Student: The target is a DUF488 family protein from Alcaligenaceae, and its site is a mostly helical surface bordered by strand and loop residues.

The target sequence is: MVGRVFLDRIQNAIHHPAVDHPRVLTDRLWPRGLRKEALGDIQWYKEASPSTELRKVFHAGELDVPAFQIAYTKQLLSEASCLDPLLTLLNNGDITLLTATKDASTSYLSVLKAVLLDRATHRHNVKAP

The starting minibinder, 65 residues long, is: MKEERLREIREEALKMLKQYLKFVRRVAAGQRSKEDIKVFFRYMRMRMATIIRELREALEEEENQ

A model of the two together, with the target as the first chain:
């Protein structure tokens, strides 16, 4: 049964007691000031995060939020295999996706969650050959 | 716990509507391509499906009590 996807900040997660489902940091860059030992059982998987080019353009102020969401959705749809490790976890139960950004709910994680759940619930045959 | 879950679903739905309105304003301002419109609506459909699924799950939990 496909689990739920929760979103949080890595800074919150490292202070929470262990949970009974996987927690995955998805940022491409390692969070400044975070020690590897602080992760505990939190996994780091960066392959599904926004590309370097997309992050640069957005950080430079050249895209507003909807334009960023469009571009990142295009990336995820074109690079479908990058979701496979997250889909494996989600098919086994709930997961939490983590980011170091200040507001997880307005970060790229909203797009990733929507695409991930769409793939998990509509099966993989959307682009069947 | 159900009330908090429903509040979270409501907040997600409001965020989706806010993003939708922002996109519509940009289309009205001439910042539109057919591809961008198609991708955005596909994304909005995926978010709406998530919200509906989460609401259905919350209702099923009530039935099992």
């Amino acid at each position: 049964m496909v689990g739920r996807v929760f979103l949080d900040r890595i800074q919150n997660a490292i202070h929470h007691p262990a949970v009974d489902h996987p927690r995955v940091l998805t940022d491409r860059l390692w969070p400044r000031g975070l020690r590897k030992e602080a992760l505990g059982d939190i996994q780091w998987y960066k392959e599904a995060s926004p590309s370097t080019e997309l992050r640069k353009v957005f950080h430079a102020g050249e895209l507003d939020v909807p334009a960023f969401q469009i571009a990142y959705t295009k990336q995820l749809l074109s690079e479908a295999s990058c979701l496979d490790p997250l889909l494996t976890l989600l098919n086994n139960g709930d997961i939490t996706l983590l980011t170091a950004t200040k507001d997880a709910s307005t970060s790229y994680l909203s797009v990733l969650k929507a695409v991930l759940l769409d793939r998990a619930t509509h099966r993989h045959n959307v682009k069947a050959p | 716990m159900k009330e908090e879950r429903l509040r979270e679903i409501r907040e997600e739905a409001l965020k989706m509507l806010k993003q939708y309105l922002k996109f519509v304003r940009r289309v009205a301002a001439g910042q539109r391509s057919k591809e961008d419109i198609k991708v955005f609506f596909r994304y909005m459909r995926m978010r709406m499906a998530t919200i509906i699924r989460e609401l259905r799950e919350a209702l099923e939990e009530e039935e099992n009590q």

How do they meet?

Tutor: Every structure and outcome here is computed, not measured. The binder's second helix lies across target Pro66, Ile70 and Lys74 and continues over Val111, Ala114 and Leu117. Its first helix reaches target Asp64, Pro66 and Ile70.

Student: The first round makes Q19R and E35D in the binder. What happens?

Tutor: Predicted binding is about the same, so the start remains the running best. In the first helix, Arg19 rests against target Val65, which glutamine only grazed. In the second, Asp35 trades packing against target Lys74 for a salt bridge with it. Binder Tyr43 loses target Ala114.

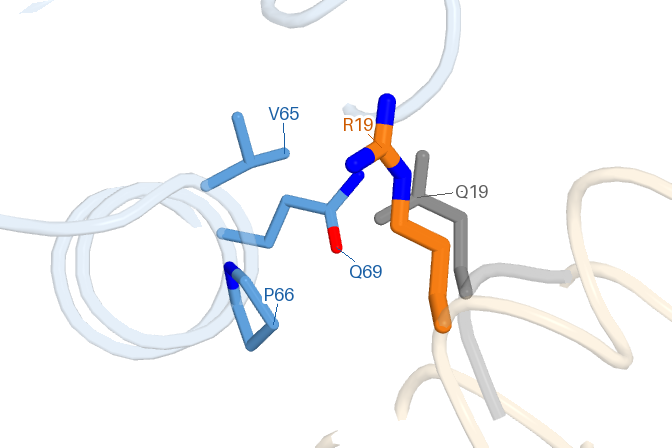
Q19R beside target Val65, Pro66 and Gln69, with the old side chain gray, the new one orange and target residues blue. Only one of the repeated predictions is pictured each time, with dashes for its possible hydrogen bonds; some don't hold up in repeat predictions, and the text doesn't count them.

Student: What about F40I?

Tutor: It is disfavored by the calculation. Phe40, in the second helix, covers target Pro66 and Ile70, whereas isoleucine reaches only Ile70. Binder Asp36 and Tyr43 also lose some packing. A short, branched side chain probably cannot span this nonpolar patch as the ring does.

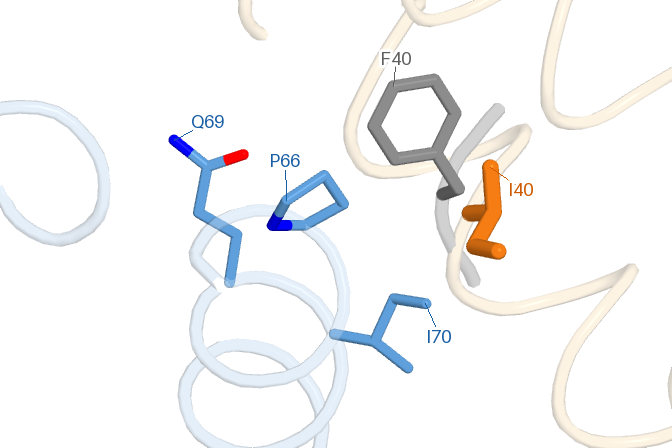
F40I with target Pro66, Gln69 and Ile70.

Student: And E35P with Y43D?

Tutor: The predicted effect is strongly negative. No reliable bound arrangement emerges, so the new contacts are unknown. Tyr43 lay against target Gln69, Val111 and Ala114, where burying a small charged group is probably costly. Proline could also distort the second helix near target Lys74. Either might be responsible.

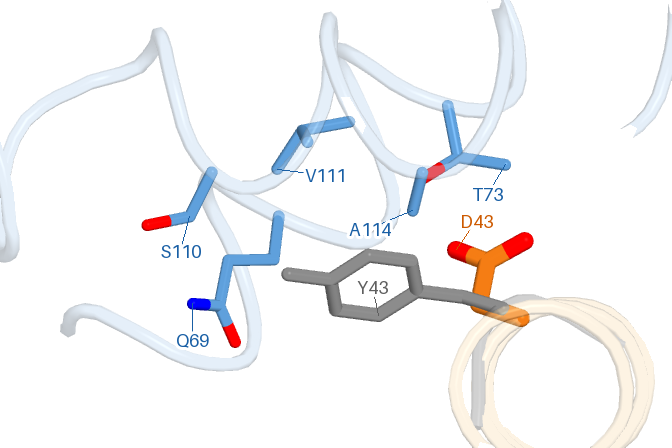
Y43D laid onto the earlier design's pose, with target Gln69, Thr73, Val111 and Ala114.

Student: How do R26M and E54D fare?

Tutor: Predicted binding is stronger, and this becomes the running best. Arg26, in the first helix, formed a salt bridge with target Asp64. Methionine gives that up but packs against both Asp64 and Pro66, whose ring plausibly suits a nonpolar neighbor. Asp54 keeps the second helix's salt bridge to target Lys113, and binder Arg53 gains a hydrogen bond to the backbone of target Gly3. Neither substitution can take the credit alone.

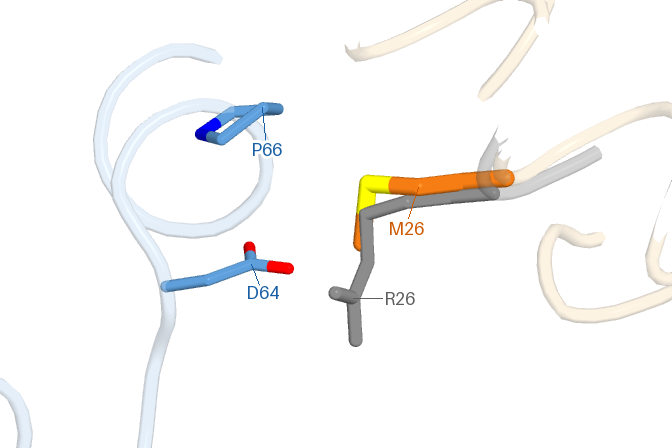
R26M with target Asp64 and Pro66.

Student: What does E57N do?

Tutor: The modelled interaction gets stronger, and Asn57 is carried forward. Both side chains sit against target Arg4 from the second helix, while binder Lys22 loses target Pro66 and Met26 loses target Asp64. These contacts don't explain the gain.

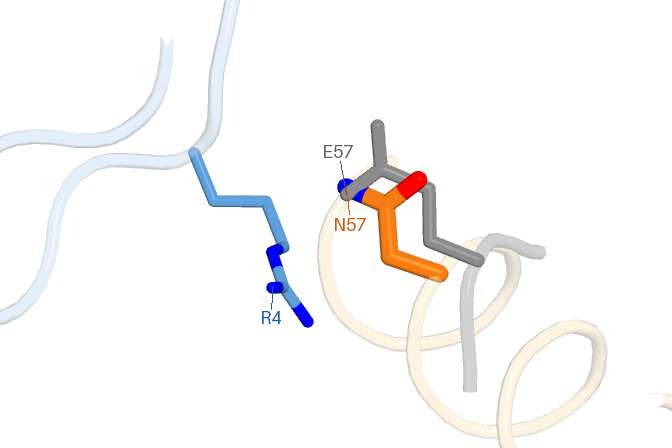
E57N with target Arg4.

Student: What comes of R32L, R47A and E61D together?

Tutor: They are favored by the calculation, and all three join the running best. In the binder's loop, position 32 exchanges a salt bridge with target Asp64 for packing against Ile70, a natural hydrophobic partner for leucine. In the second helix, Ala47 replaces an arginine that hardly met the target, and Asp61 preserves the salt bridge to target Arg4. Binder Arg5, Gln19 and Lys22 gain packing, while Phe23 and Tyr43 lose some. The gain belongs to the set.

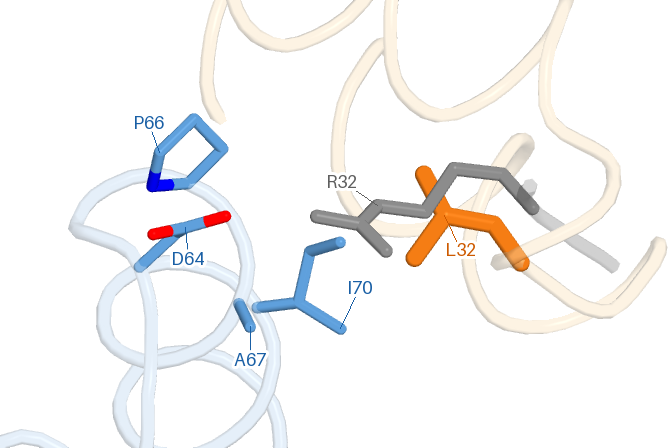
R32L with target Asp64, Pro66, Ala67 and Ile70.

Student: And Q19N, F23M and E35D?

Tutor: Predicted binding is weaker, so none is kept. Gln19 packed against target Val65 and Gln69, and Phe23 against Pro66, but their replacements only brush those residues. Asp35 gains a salt bridge to target Lys74, which apparently cannot offset the first helix's looser fit.

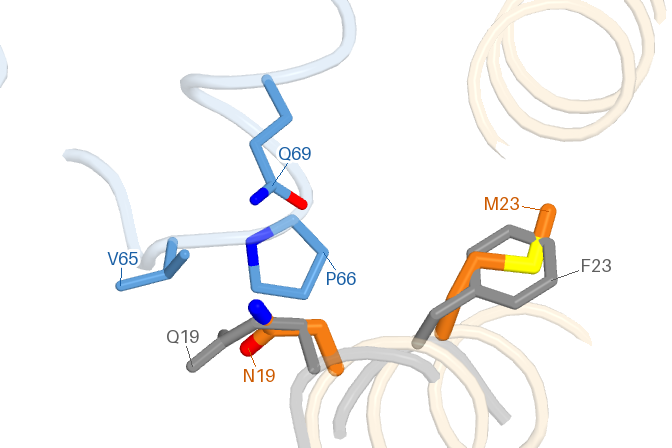
Q19N and F23M with target Val65, Pro66 and Gln69.

Student: How about E35D, V39T and Y43F?

Tutor: The predicted effect is neutral, and the running best stands. Phe43 meets target Gln69, Thr73 and Val111 just as tyrosine does, suggesting that the hydroxyl is dispensable. Thr39 retains valine's contacts with target Ile70, Thr73 and Lys74, and Asp35 again pairs with Lys74 without evident benefit.

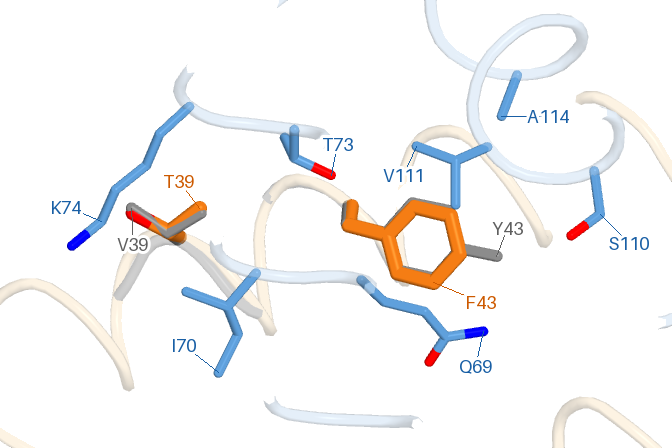
Y43F and V39T with target Gln69, Ile70, Thr73, Lys74 and Val111.

Student: What if Q19N accompanies V39T?

Tutor: The modelled interaction holds about steady, and neither is adopted. Asn19 keeps target Val65 but loses Gln69. Threonine is branched like valine and similar in size, which may be why it fills the same place despite being more polar.

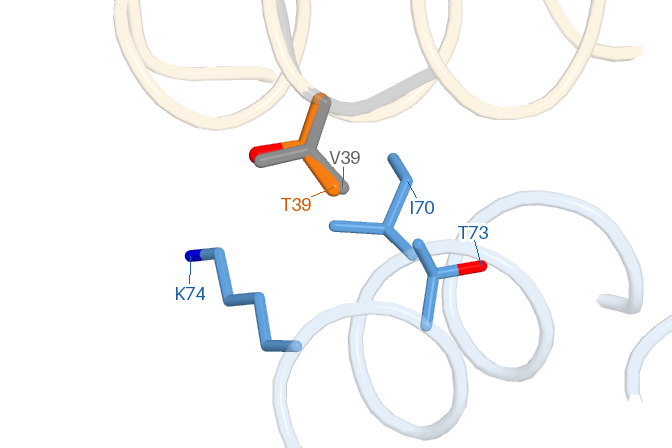
V39T with target Ile70, Thr73 and Lys74.

Student: What follows from Q19N, Y43D and D61S?

Tutor: Predicted binding is far weaker, with no dependable placement of the binder. The substitutions shorten the side chain beside target Val65, remove the ring from target Val111 and take away the charge paired with target Arg4. Y43D is the suspect, since it also features in the earlier collapse, but it isn't isolated.

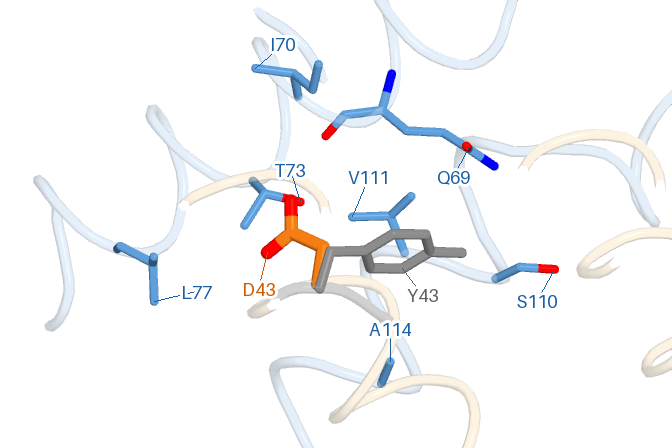
Y43D superimposed on the earlier design's pose, with target Gln69, Thr73, Val111 and their neighbors.

Student: And K22Q?

Tutor: The calculation shows no real preference, so Lys22 stays. Either side chain leans on target Pro66 from the first helix, so the charge seems unnecessary. Binder Gln19 gains a hydrogen bond to target Gln69, while binder Arg5 slips off target Phe6.

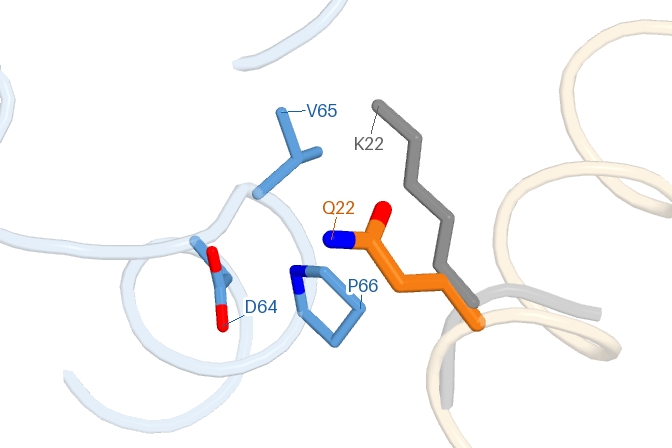
K22Q with target Asp64, Val65 and Pro66.

Student: How do E35T, Y43D and R53N fare?

Tutor: They are heavily disfavored by the calculation, which yields no trustworthy complex. Glu35 only skimmed target Lys74, but Arg53, in the second helix, hydrogen-bonded to the backbone of target Val2 and Gly3. Asparagine may be too short for that, although the recurring Asp43 could account for the loss by itself.

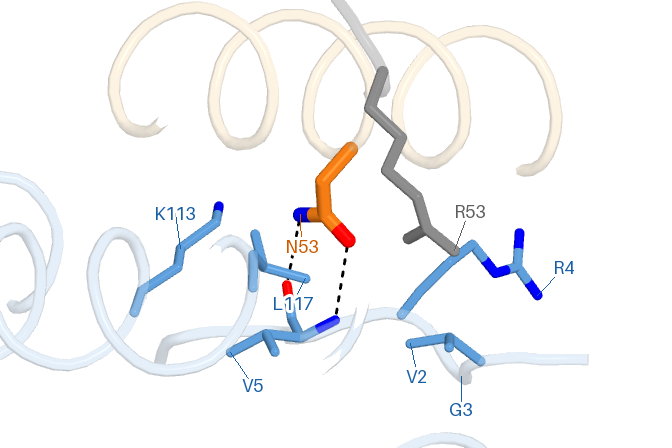
R53N with target Val2, Gly3, Arg4, Lys113 and Leu117.

Student: What about Y43T with M46H?

Tutor: The modelled interaction gets much weaker, and the binder's position is uncertain. Met46, a helical turn from Tyr43, lay across target Ala114, Val115 and Asp118. Threonine is much smaller than tyrosine, and histidine more polar and rigid than methionine, so together they probably cover this largely hydrophobic surface poorly.

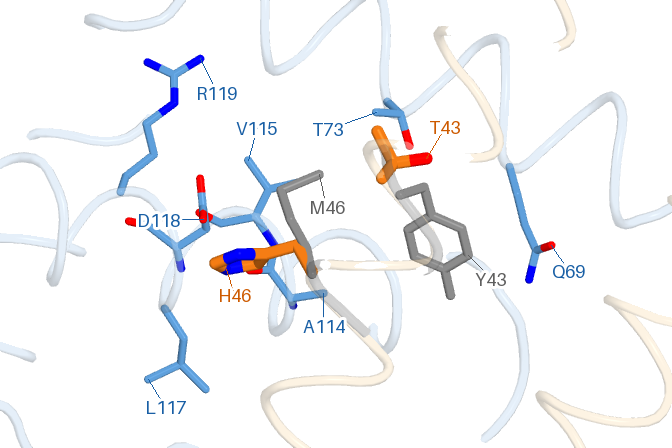
Y43T and M46H laid onto the earlier design's pose, with target Gln69, Thr73, Ala114, Val115 and Asp118.

Student: What does Q19N do alone?

Tutor: Predicted binding is essentially unchanged, and Gln19 remains. Asparagine holds target Val65 and lets go of Gln69 at no apparent cost. That points toward F23M in the earlier round with Q19N and E35D, particularly as E35D also appears in neutral variants.

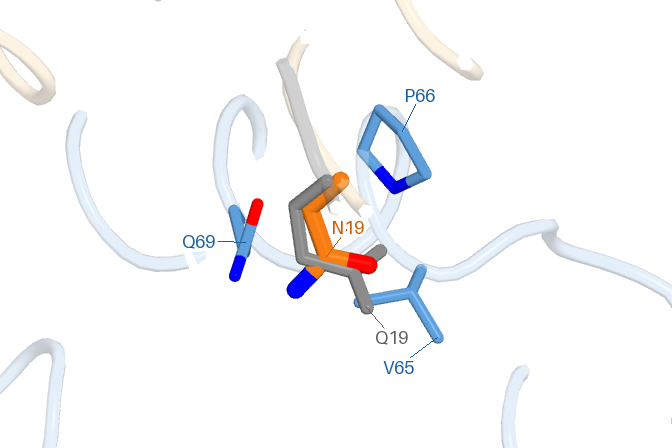
Q19N with target Val65, Pro66 and Gln69.

Student: And R42M?

Tutor: The predicted effect is negligible, so Arg42 is retained. From the second helix, arginine packs against target Leu77, which methionine scarcely reaches, and binder Tyr43 loses target Thr73. Neither contact seems decisive.

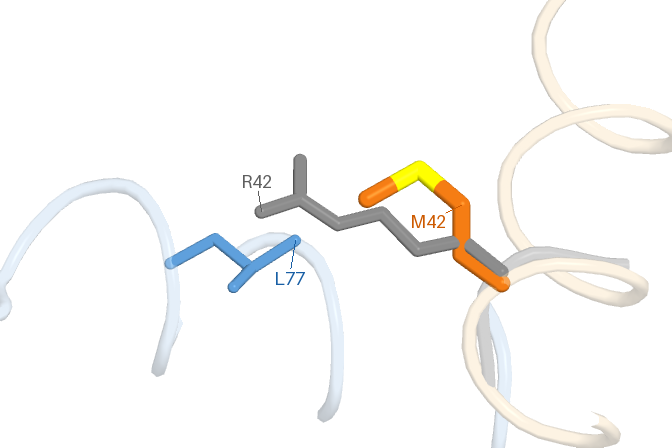
R42M with target Leu77.

Student: What happens with R5E and F40M?

Tutor: Predicted binding is much weaker, and both are dropped. Arg5, in the first helix, rested on target Phe6 despite the like charge of target Lys113 nearby; glutamate makes no lasting contact. Met40 keeps target Ile70 but loses Pro66, as isoleucine did, and binder Gln19 and Met26 lose packing too. This fits a need for the ring at 40, though R5E may share the blame.

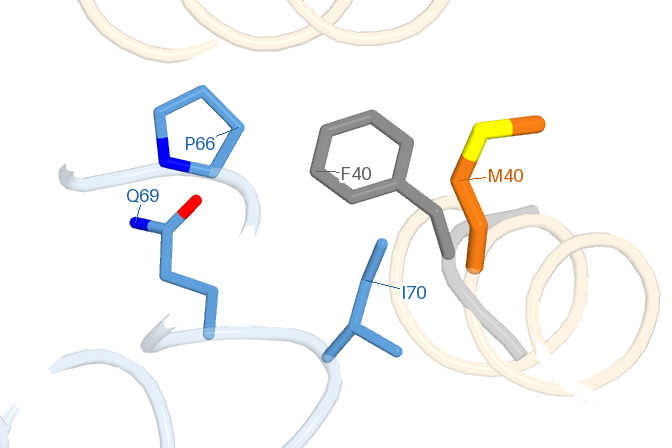
F40M with target Pro66, Gln69 and Ile70.

Student: Which design is best overall?

Tutor: The one carrying R26M, R32L, R47A, E54D, E57N and E61D, whose predicted binding is far stronger than the start's.

Its sequence is: MKEERLREIREEALKMLKQYLKFVRMVAAGQLSKEDIKVFFRYMRMAMATIIRDLRNALEDEENQ

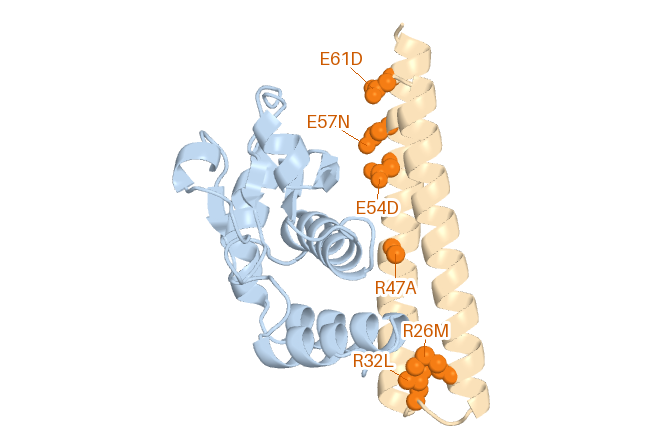
The final complex, target pale blue and binder pale orange, with side chains that differ from the start as orange spheres.

Student: So what does this target want from a binder?

Tutor: The predictions favor hydrophobic cover over two patches. Target Pro66 and Ile70 take binder Phe40, with Phe23, Met26 and Leu32 around it and valine or threonine at 39. The surface around target Val111, Ala114 and Val115 takes an aromatic ring at 43, either tyrosine or phenylalanine, alongside Met46. Further along, the favored design pairs Asp54 and Asp61 with target Lys113 and Arg4, reaches the target backbone with Arg53, and has asparagine rather than glutamate at 57. Binder positions 19, 22, 35 and 42 tolerate some change.

The predictions argue against replacing Phe40 with isoleucine. From combined substitutions, and so less certainly, they also argue against a small polar or acidic residue at 43, methionine at 23 or 40, histidine at 46 and glutamate at 5.